The target is a GNAT family acetyltransferase from Methanosarcinaceae.

Target sequence: MPLSLHPINTERLYLLPATSELYLLELHDRQAFASALNAHVPEEWPPDQITPEVIEDFIGRIQARNRKLWSFYWFLSQESPEQPVLIGSGGFLAHEDGTLEIGYSLLDAYQGRGYATEAVQSMTQWAFSSLKSNSIVAYTYPHLKASVRVLEKNGFIFKGEGPEKGTIAYEFLNKN

Starting minibinder: GEVWLEVNIAENPDGTVQIFAQIFHRRDDGKLDVYAERFKVPNDPESIERALEKIYELYEKKKEEYQ

Computed backbone of the complex, before any changes:
Amino acid sequence: MPLSLHPINTERLYLLPATSELYLLELHDRQAFASALNAHVPEEWPPDQITPEVIEDFIGRIQARNRKLWSFYWFLSQESPEQPVLIGSGGFLAHEDGTLEIGYSLLDAYQGRGYATEAVQSMTQWAFSSLKSNSIVAYTYPHLKASVRVLEKNGFIFKGEGPEKGTIAYEFLNKN
Amino acid sequence: GEVWLEVNIAENPDGTVQIFAQIFHRRDDGKLDVYAERFKVPNDPESIERALEKIYELYEKKKEEYQ
Repeated sequence: MPLSLHPINTERLYLLPATSELYLLELHDRQAFASALNAHVPEEWPPDQITPEVIEDFIGRIQARNRKLWSFYWFLSQESPEQPVLIGSGGFLAHEDGTLEIGYSLLDAYQGRGYATEAVQSMTQWAFSSLKSNSIVAYTYPHLKASVRVLEKNGFIFKGEGPEKGTIAYEFLNKN
Repeated sequence: GEVWLEVNIAENPDGTVQIFAQIFHRRDDGKLDVYAERFKVPNDPESIERALEKIYELYEKKKEEYQ
């Protein structure tokens, strides 16, 4: 099944689909990147987990001719009256067996306010309704308590050890 | 260089439609100029069509400015 990237609106967020051109701006031209998002990009951007090497990996995945479908988004808060604010990013990686893996990151200043929970909820709803997937997996570290809490609030169930040393796995099963 | 338009459309929680337009210009030196604008319109075909017409006019204007 082909996976189409569409913007996702939540109560407070606009999730803008990523492209390789926008990632190149994120790496190399912060001012042009902000202009492209029509948004304020905080000086703290990106979150610690999003290194230049990670962004380069994302670009390579998008540019691969036989790439599996990837659905990556920037999370723009629409709460500011002046313009949206870039607060996080996240999305899906589709594995060969059809399993979707979800990931996300927020700037520290926006943690603990329900934004990640809101984004994950909307992304998972979209994945189940549009992709007819039966499950989504997430991997994190046990010490990342906020990440674990977001997954638990969204109905993900602990599954055991993750694929990398020190990681843990969570799964959300679409029981309908 | 090359100039192109990308449009993203999504329904807002209040039932209106957000249309997000990005106009890209690739300079001869390889750098990228981007202009972006958001439109919030009622969710009916006529309102959406008017916004898309305005976006196309903006795109043509930018294309002329870069030529």

Every structure and binding effect described here comes from prediction, and none has been measured.

The first mutant combines E6V, E11Y and F20M. In the starting binder, the current lead, E6 grazes target T19, E11 makes a backbone hydrogen bond to target N9, and F20 rests against target L16, L37 and N38. Carrying these replacements, the binder forms a far weaker predicted interaction. V6 makes no lasting contact, Y11 keeps the backbone bond, and M20 reaches only L16, while binder R38 gains a hydrogen bond to target N38. No single cause can be isolated.

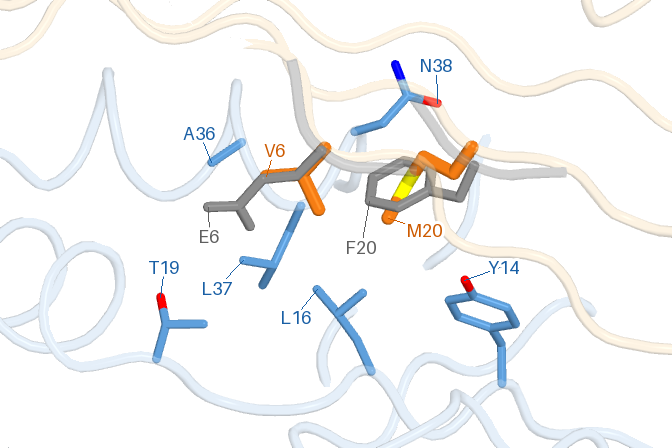
F20M and E6V near target L16, T19, L37 and N38, with old side chains gray, new ones orange and target residues blue. Here and below, any dashes link polar atoms that lie close in one sampled model; the discussion ignores those that don't recur across predictions.

E6T, Y35H and K54R alter one residue that brushes target T19 and two that stay clear of the target. Predicted affinity is much lower than the current lead's. None of the new side chains engages the target, so the contacts do not explain the drop.

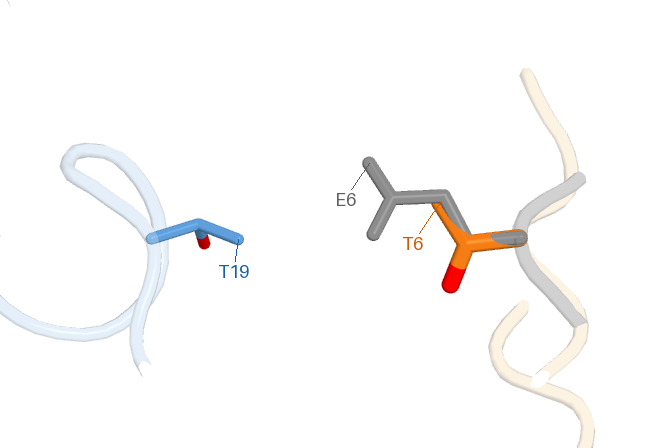
E6T beside target T19.

N8D, V34I and A36V replace binder N8, which lies against target P7, and V34 and A36, which both touch target A36. Binder A36 also bonds through its backbone to target N38. The set is expected to weaken binding greatly, and the binder can no longer be placed reliably. Larger, branched side chains may crowd the close approach to target A36.

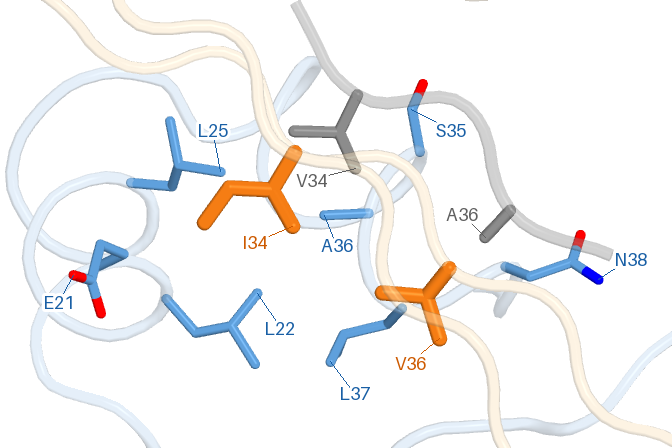
A36V and V34I near target L25, A36, L37 and N38.

With E6A, N8R and R26Q, the affected contacts are the light touch on target T19, the packing against target P7 and a salt bridge to target E21. The mutant's modelled interaction is far weaker than the current lead's. R8 spreads across target P7, L16 and P17, but A6 and Q26 hold nothing. The arginine's longer reach apparently fails to offset the other changes.

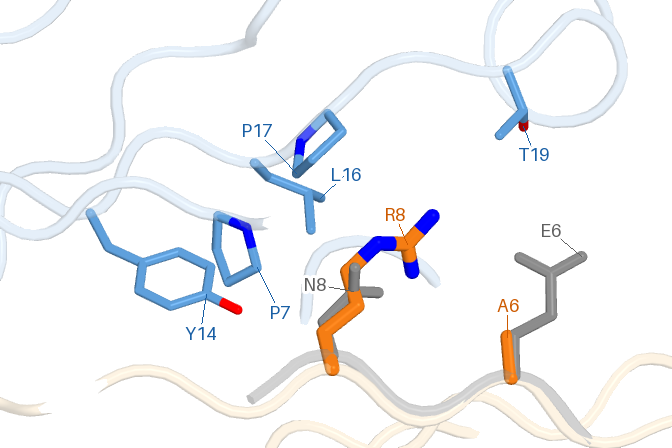
N8R and E6A near target P7, L16, P17 and T19.

R26A, L32A and R38L act on the salt bridge to target E21, the contact with target L25, and an arginine that bonds to the backbone of target L37 and leans on target P84. Computed affinity falls sharply, with no dependable binding arrangement. Alanine shortens the reach, and leucine has no side-chain hydrogen-bond donor, so several anchors probably go at once.

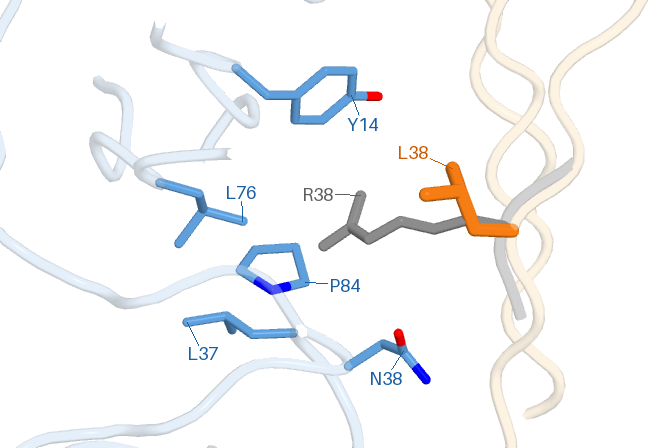
R38L, overlaid on the earlier design's pose, near target L37, N38 and P84.

Next come N8Q, F20Y and V34A, at residues facing target P7, the L16/L37/N38 patch and target A36, respectively. They are expected to weaken binding substantially. Q8 adds target P17, and A34 still meets target A36. Y20 trades target L16 for Y14 and bonds to the backbone of target L37 and N38, while binder R38 loses its bond to L37. The hydroxyl may compete with the arginine for that backbone.

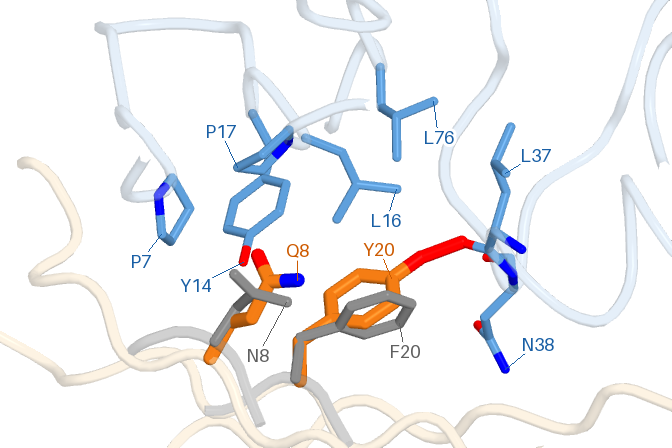
F20Y and N8Q near target P7, Y14, P17, L37 and N38.

A10Q, Q22I and A36G involve an alanine against target P7, a glutamine bonded to the backbone of target A36, and the alanine alongside target A36 and N38. So changed, the binder has a far weaker predicted interaction and an uncertain position. Isoleucine cannot supply the glutamine's hydrogen bond, and glycine may loosen the third strand.

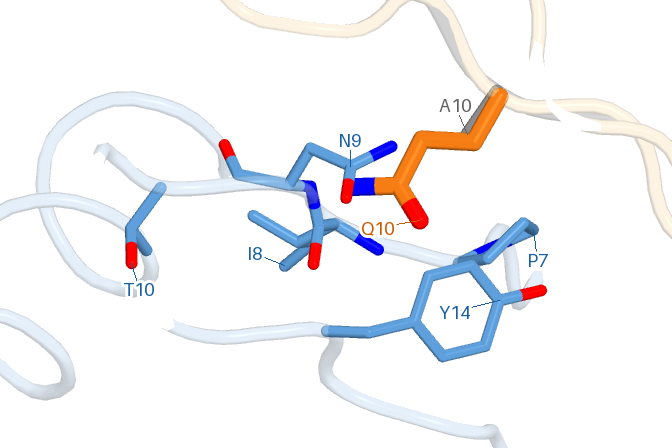
A10Q, superposed on the earlier design's pose, near target P7, N9 and Y14.

In the mutant with I9K, F20Y and V34H, the original residues skim target P7, cover the target's L16/L37/N38 patch and touch target A36. Predicted affinity is much lower, and no trustworthy complex emerges. Greater polarity at largely nonpolar contacts is a plausible cause.

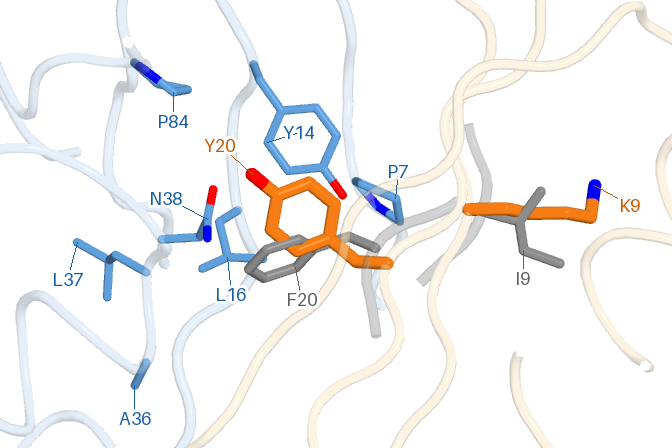
F20Y and I9K, laid over the earlier design's pose, near target P7, L16, L37 and N38.

I9G, A36G and R38K change the slight contact with target P7, the alanine beside target A36 and N38, and the arginine at target L37 and P84. A large loss of binding is expected, and the binder's placement is unresolved. Glycines tend to destabilize a sheet, and lysine keeps the charge without arginine's flat, hydrogen-bonding head.

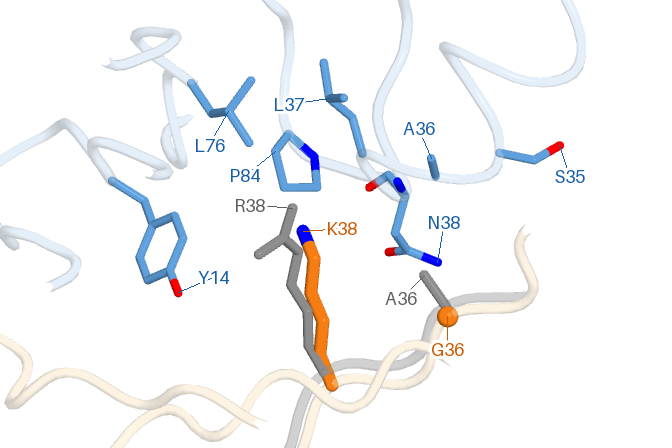
R38K and A36G, overlaid on the earlier design's pose, near target A36, L37, N38 and P84.

Before I9W, E11L and Q22V, binder I9 grazes target P7, E11 bonds to target N9, and Q22 bonds to the backbone of target A36. With these replacements, the modelled interaction is far weaker than the current lead's and has no reliable geometry. Valine removes the side-chain amide at position 22, though the bulky tryptophan could also be responsible.

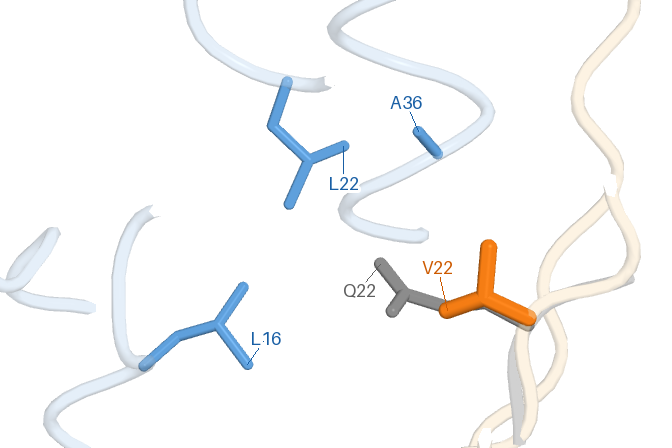
Q22V near target L16, L22 and A36.

F20Y, L32I and E37D concern the ring over target L16, L37 and N38, the leucine against target L25, and a glutamate that just reaches target N38. Computed affinity is much lower, and the binder finds no convincing position. Each replacement is chemically mild, so the site may be sensitive to small differences in shape.

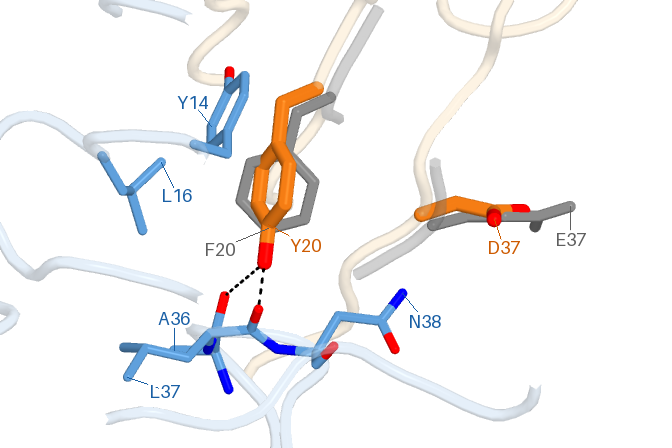
F20Y and E37D near target L16, L37 and N38.

A10I, E11Y and Q18V replace residues at target P7 and N9, along with a glutamine that lies against target Y14 and bonds to target Q78. They are expected to weaken binding greatly, leaving the arrangement in doubt. Valine cannot keep the Q78 bond, and isoleucine may be too large beside P7.

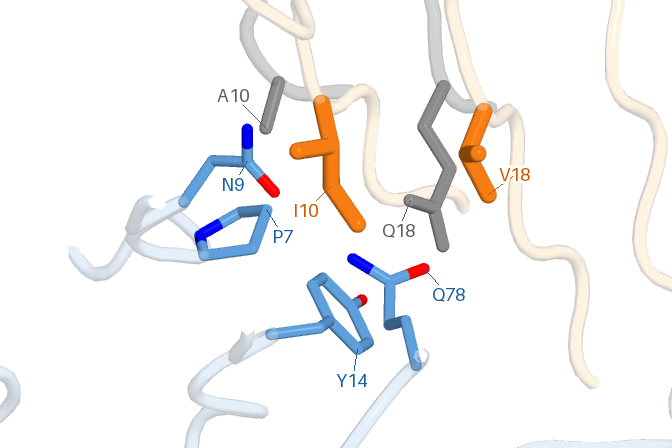
A10I and Q18V near target P7, N9, Y14 and Q78.

N8R, R26Y and V34A revisit the contact with target P7, the salt bridge to target E21 and the contact with target A36. Carrying them, the binder forms a stronger predicted interaction, and this mutant becomes the current lead. R8 and A34 keep their predecessors' partners, while Y26 only brushes E21. Binder P13 now meets target E11, binder L32 adds target E21, and binder A10 eases off target P7. The salt bridge is thus dispensable here. N8R and V34A each appeared in a poorer mutant, so the gain may depend on the combination.

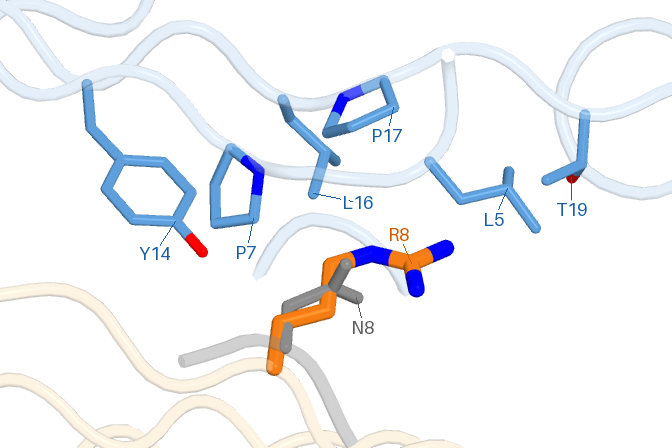
N8R near target L5, P7, L16 and P17.

On this background, A10E, E11D and F24M alter an alanine skimming target P7 and N9, the residue whose backbone bonds to N9, and a ring against target L22. Predicted affinity is far below the current lead's, with no credible placement. Aspartate is a poor strand former, and methionine may cover L22 less well than a ring.

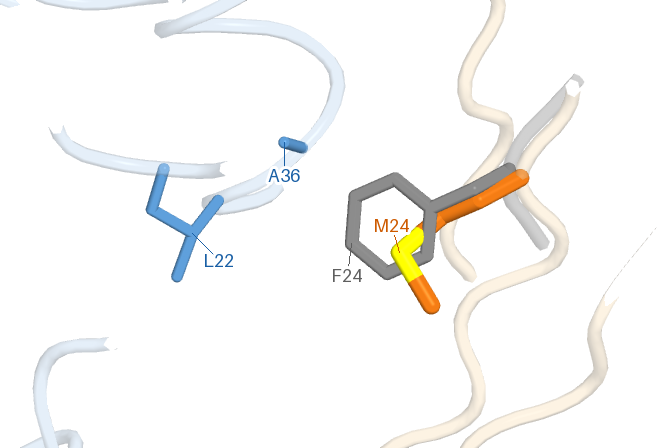
F24M, superposed on the earlier design's pose, near target L22 and A36.

R8L, I9V and F20Y change two residues at target P7 and the phenylalanine over target L16, L37 and N38. Binding is expected to weaken substantially. L8 and V9 keep similar contacts, and binder A10 returns to P7. Y20 adds target Y14 and backbone bonds to target A36, L37 and N38. Binder R38 gains a bond to N38 but again loses the one to L37, which supports the idea of competition.

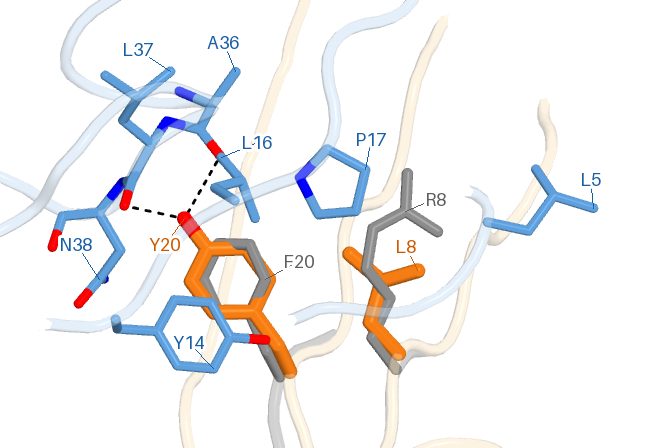
F20Y and R8L near target Y14, L16, A36, L37 and N38.

E11L, P13Y and F20L affect the backbone bond to target N9, a loop proline against target E11, and the ring over target L16, L37 and N38. The resulting binder has a stronger modelled interaction and takes over as the current lead. L11 keeps the backbone bond, which needs no particular side chain, and the larger Y13 covers target T10 and E11. L20 touches only target L16. Binder R8 also reaches L16, A10 settles against target P7, and R38 gains a bond to target N38. M20 gave the same contacts at positions 20 and 38 in a poorer mutant, so those alone cannot explain the gain. The wider loop contact may contribute.

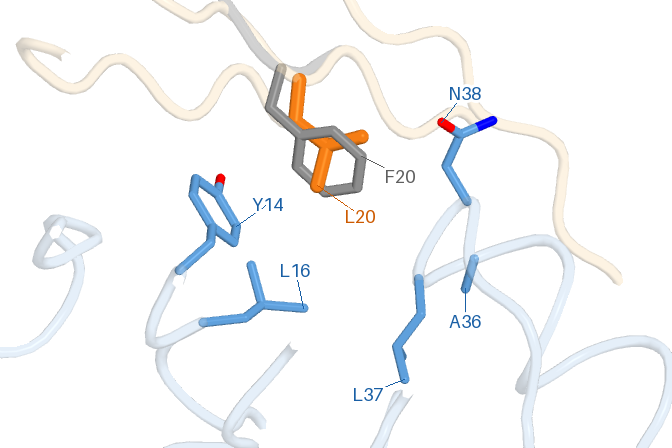
F20L near target Y14, L16, L37 and N38.

R8F, N12H and R38W replace polar residues. Binder R8 touches target P7 and L16 and bonds to the backbone of P17, N12 bonds to target N9, and R38 bonds to target L37 and N38 while touching P84. Computed affinity is lower than the current lead's. F8 covers target P7, L16 and P17 and makes a backbone bond to Y14. W38 adds target Y14 and L76 and retains the backbone bonds. Binder A10 also gains target Y14, while F24 and Y26 engage target E21. However, H12 merely rests against N9, and the hydrogen bonds to P17 and the N38 side chain disappear. The extra packing seems not to repay those losses.

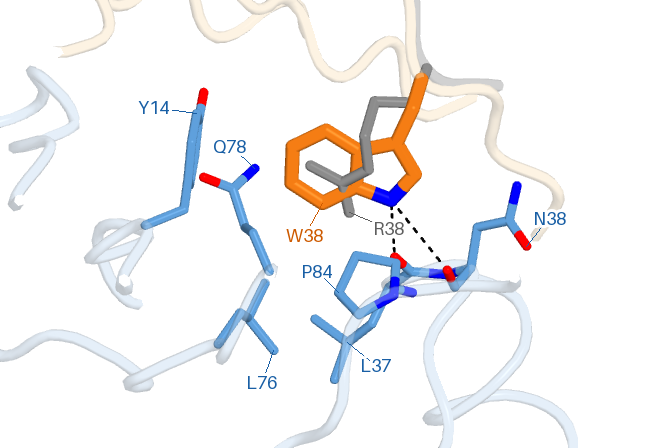
R38W near target Y14, L37, N38, L76 and P84.

Y13F, F24R and L32I modify the tyrosine at target T10 and E11, the ring at target L22, and the leucine at target E21 and L25. They are expected to weaken binding greatly, and the complex is no longer well defined. A charge against nonpolar L22 is a likely cost, although L32I also appeared in an earlier poor mutant.

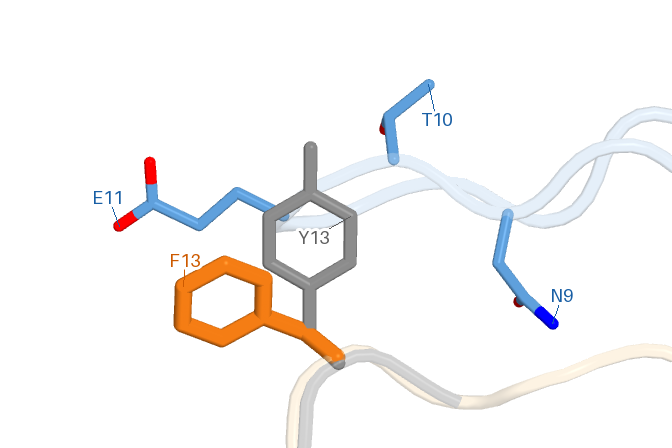
Y13F, laid over the earlier design's pose, near target N9, T10 and E11.

The best design overall carries N8R, E11L, P13Y, F20L, R26Y and V34A. It is predicted to bind better than the starting binder, with a confidently modelled interface.

Final sequence: GEVWLEVRIALNYDGTVQILAQIFHYRDDGKLDAYAERFKVPNDPESIERALEKIYELYEKKKEEYQ

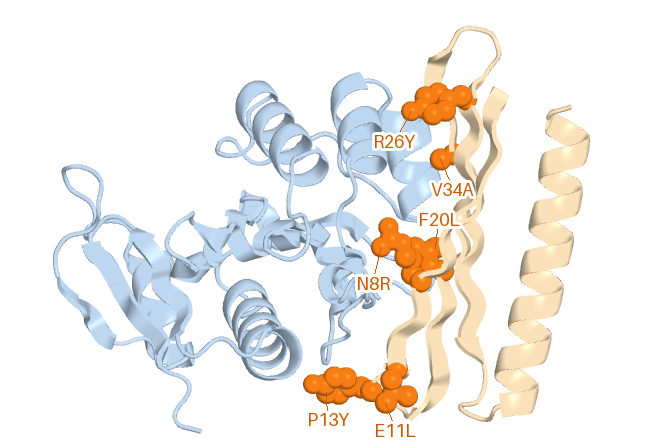
The whole final complex, with the target pale blue, the binder pale orange and side chains that differ from the start as orange spheres.

The predictions favor a three-stranded binding face that combines hydrogen bonds with closely fitted nonpolar contacts. Every mutant carries several replacements, so individual preferences remain inferences. Along the target's P7 to E11 loop, the favored binder has a small A10, a backbone bond from position 11, an amide at N12 and a tyrosine at 13. Its long R8 spans target P7 and L16 and bonds to the backbone of P17.

Nonpolar L20, F24 and L32 suit target L16, L22 and L25, respectively, and alanines at binder positions 34 and 36 fit close to target A36. The polar anchors worth keeping are Q18 to target Q78, Q22 to the backbone of target A36, and R38 to target L37 and N38. A salt bridge to target E21 appears optional.

The predictions disfavor mutants with tyrosine at binder position 20, glycine in the strands, branched nonpolar residues at 18 or 22, larger side chains at 10, 34 or 36, or any of the replacements tried at 24, 32 and 38. Added contact is not enough for better predicted binding, particularly when it comes at the expense of an existing hydrogen bond.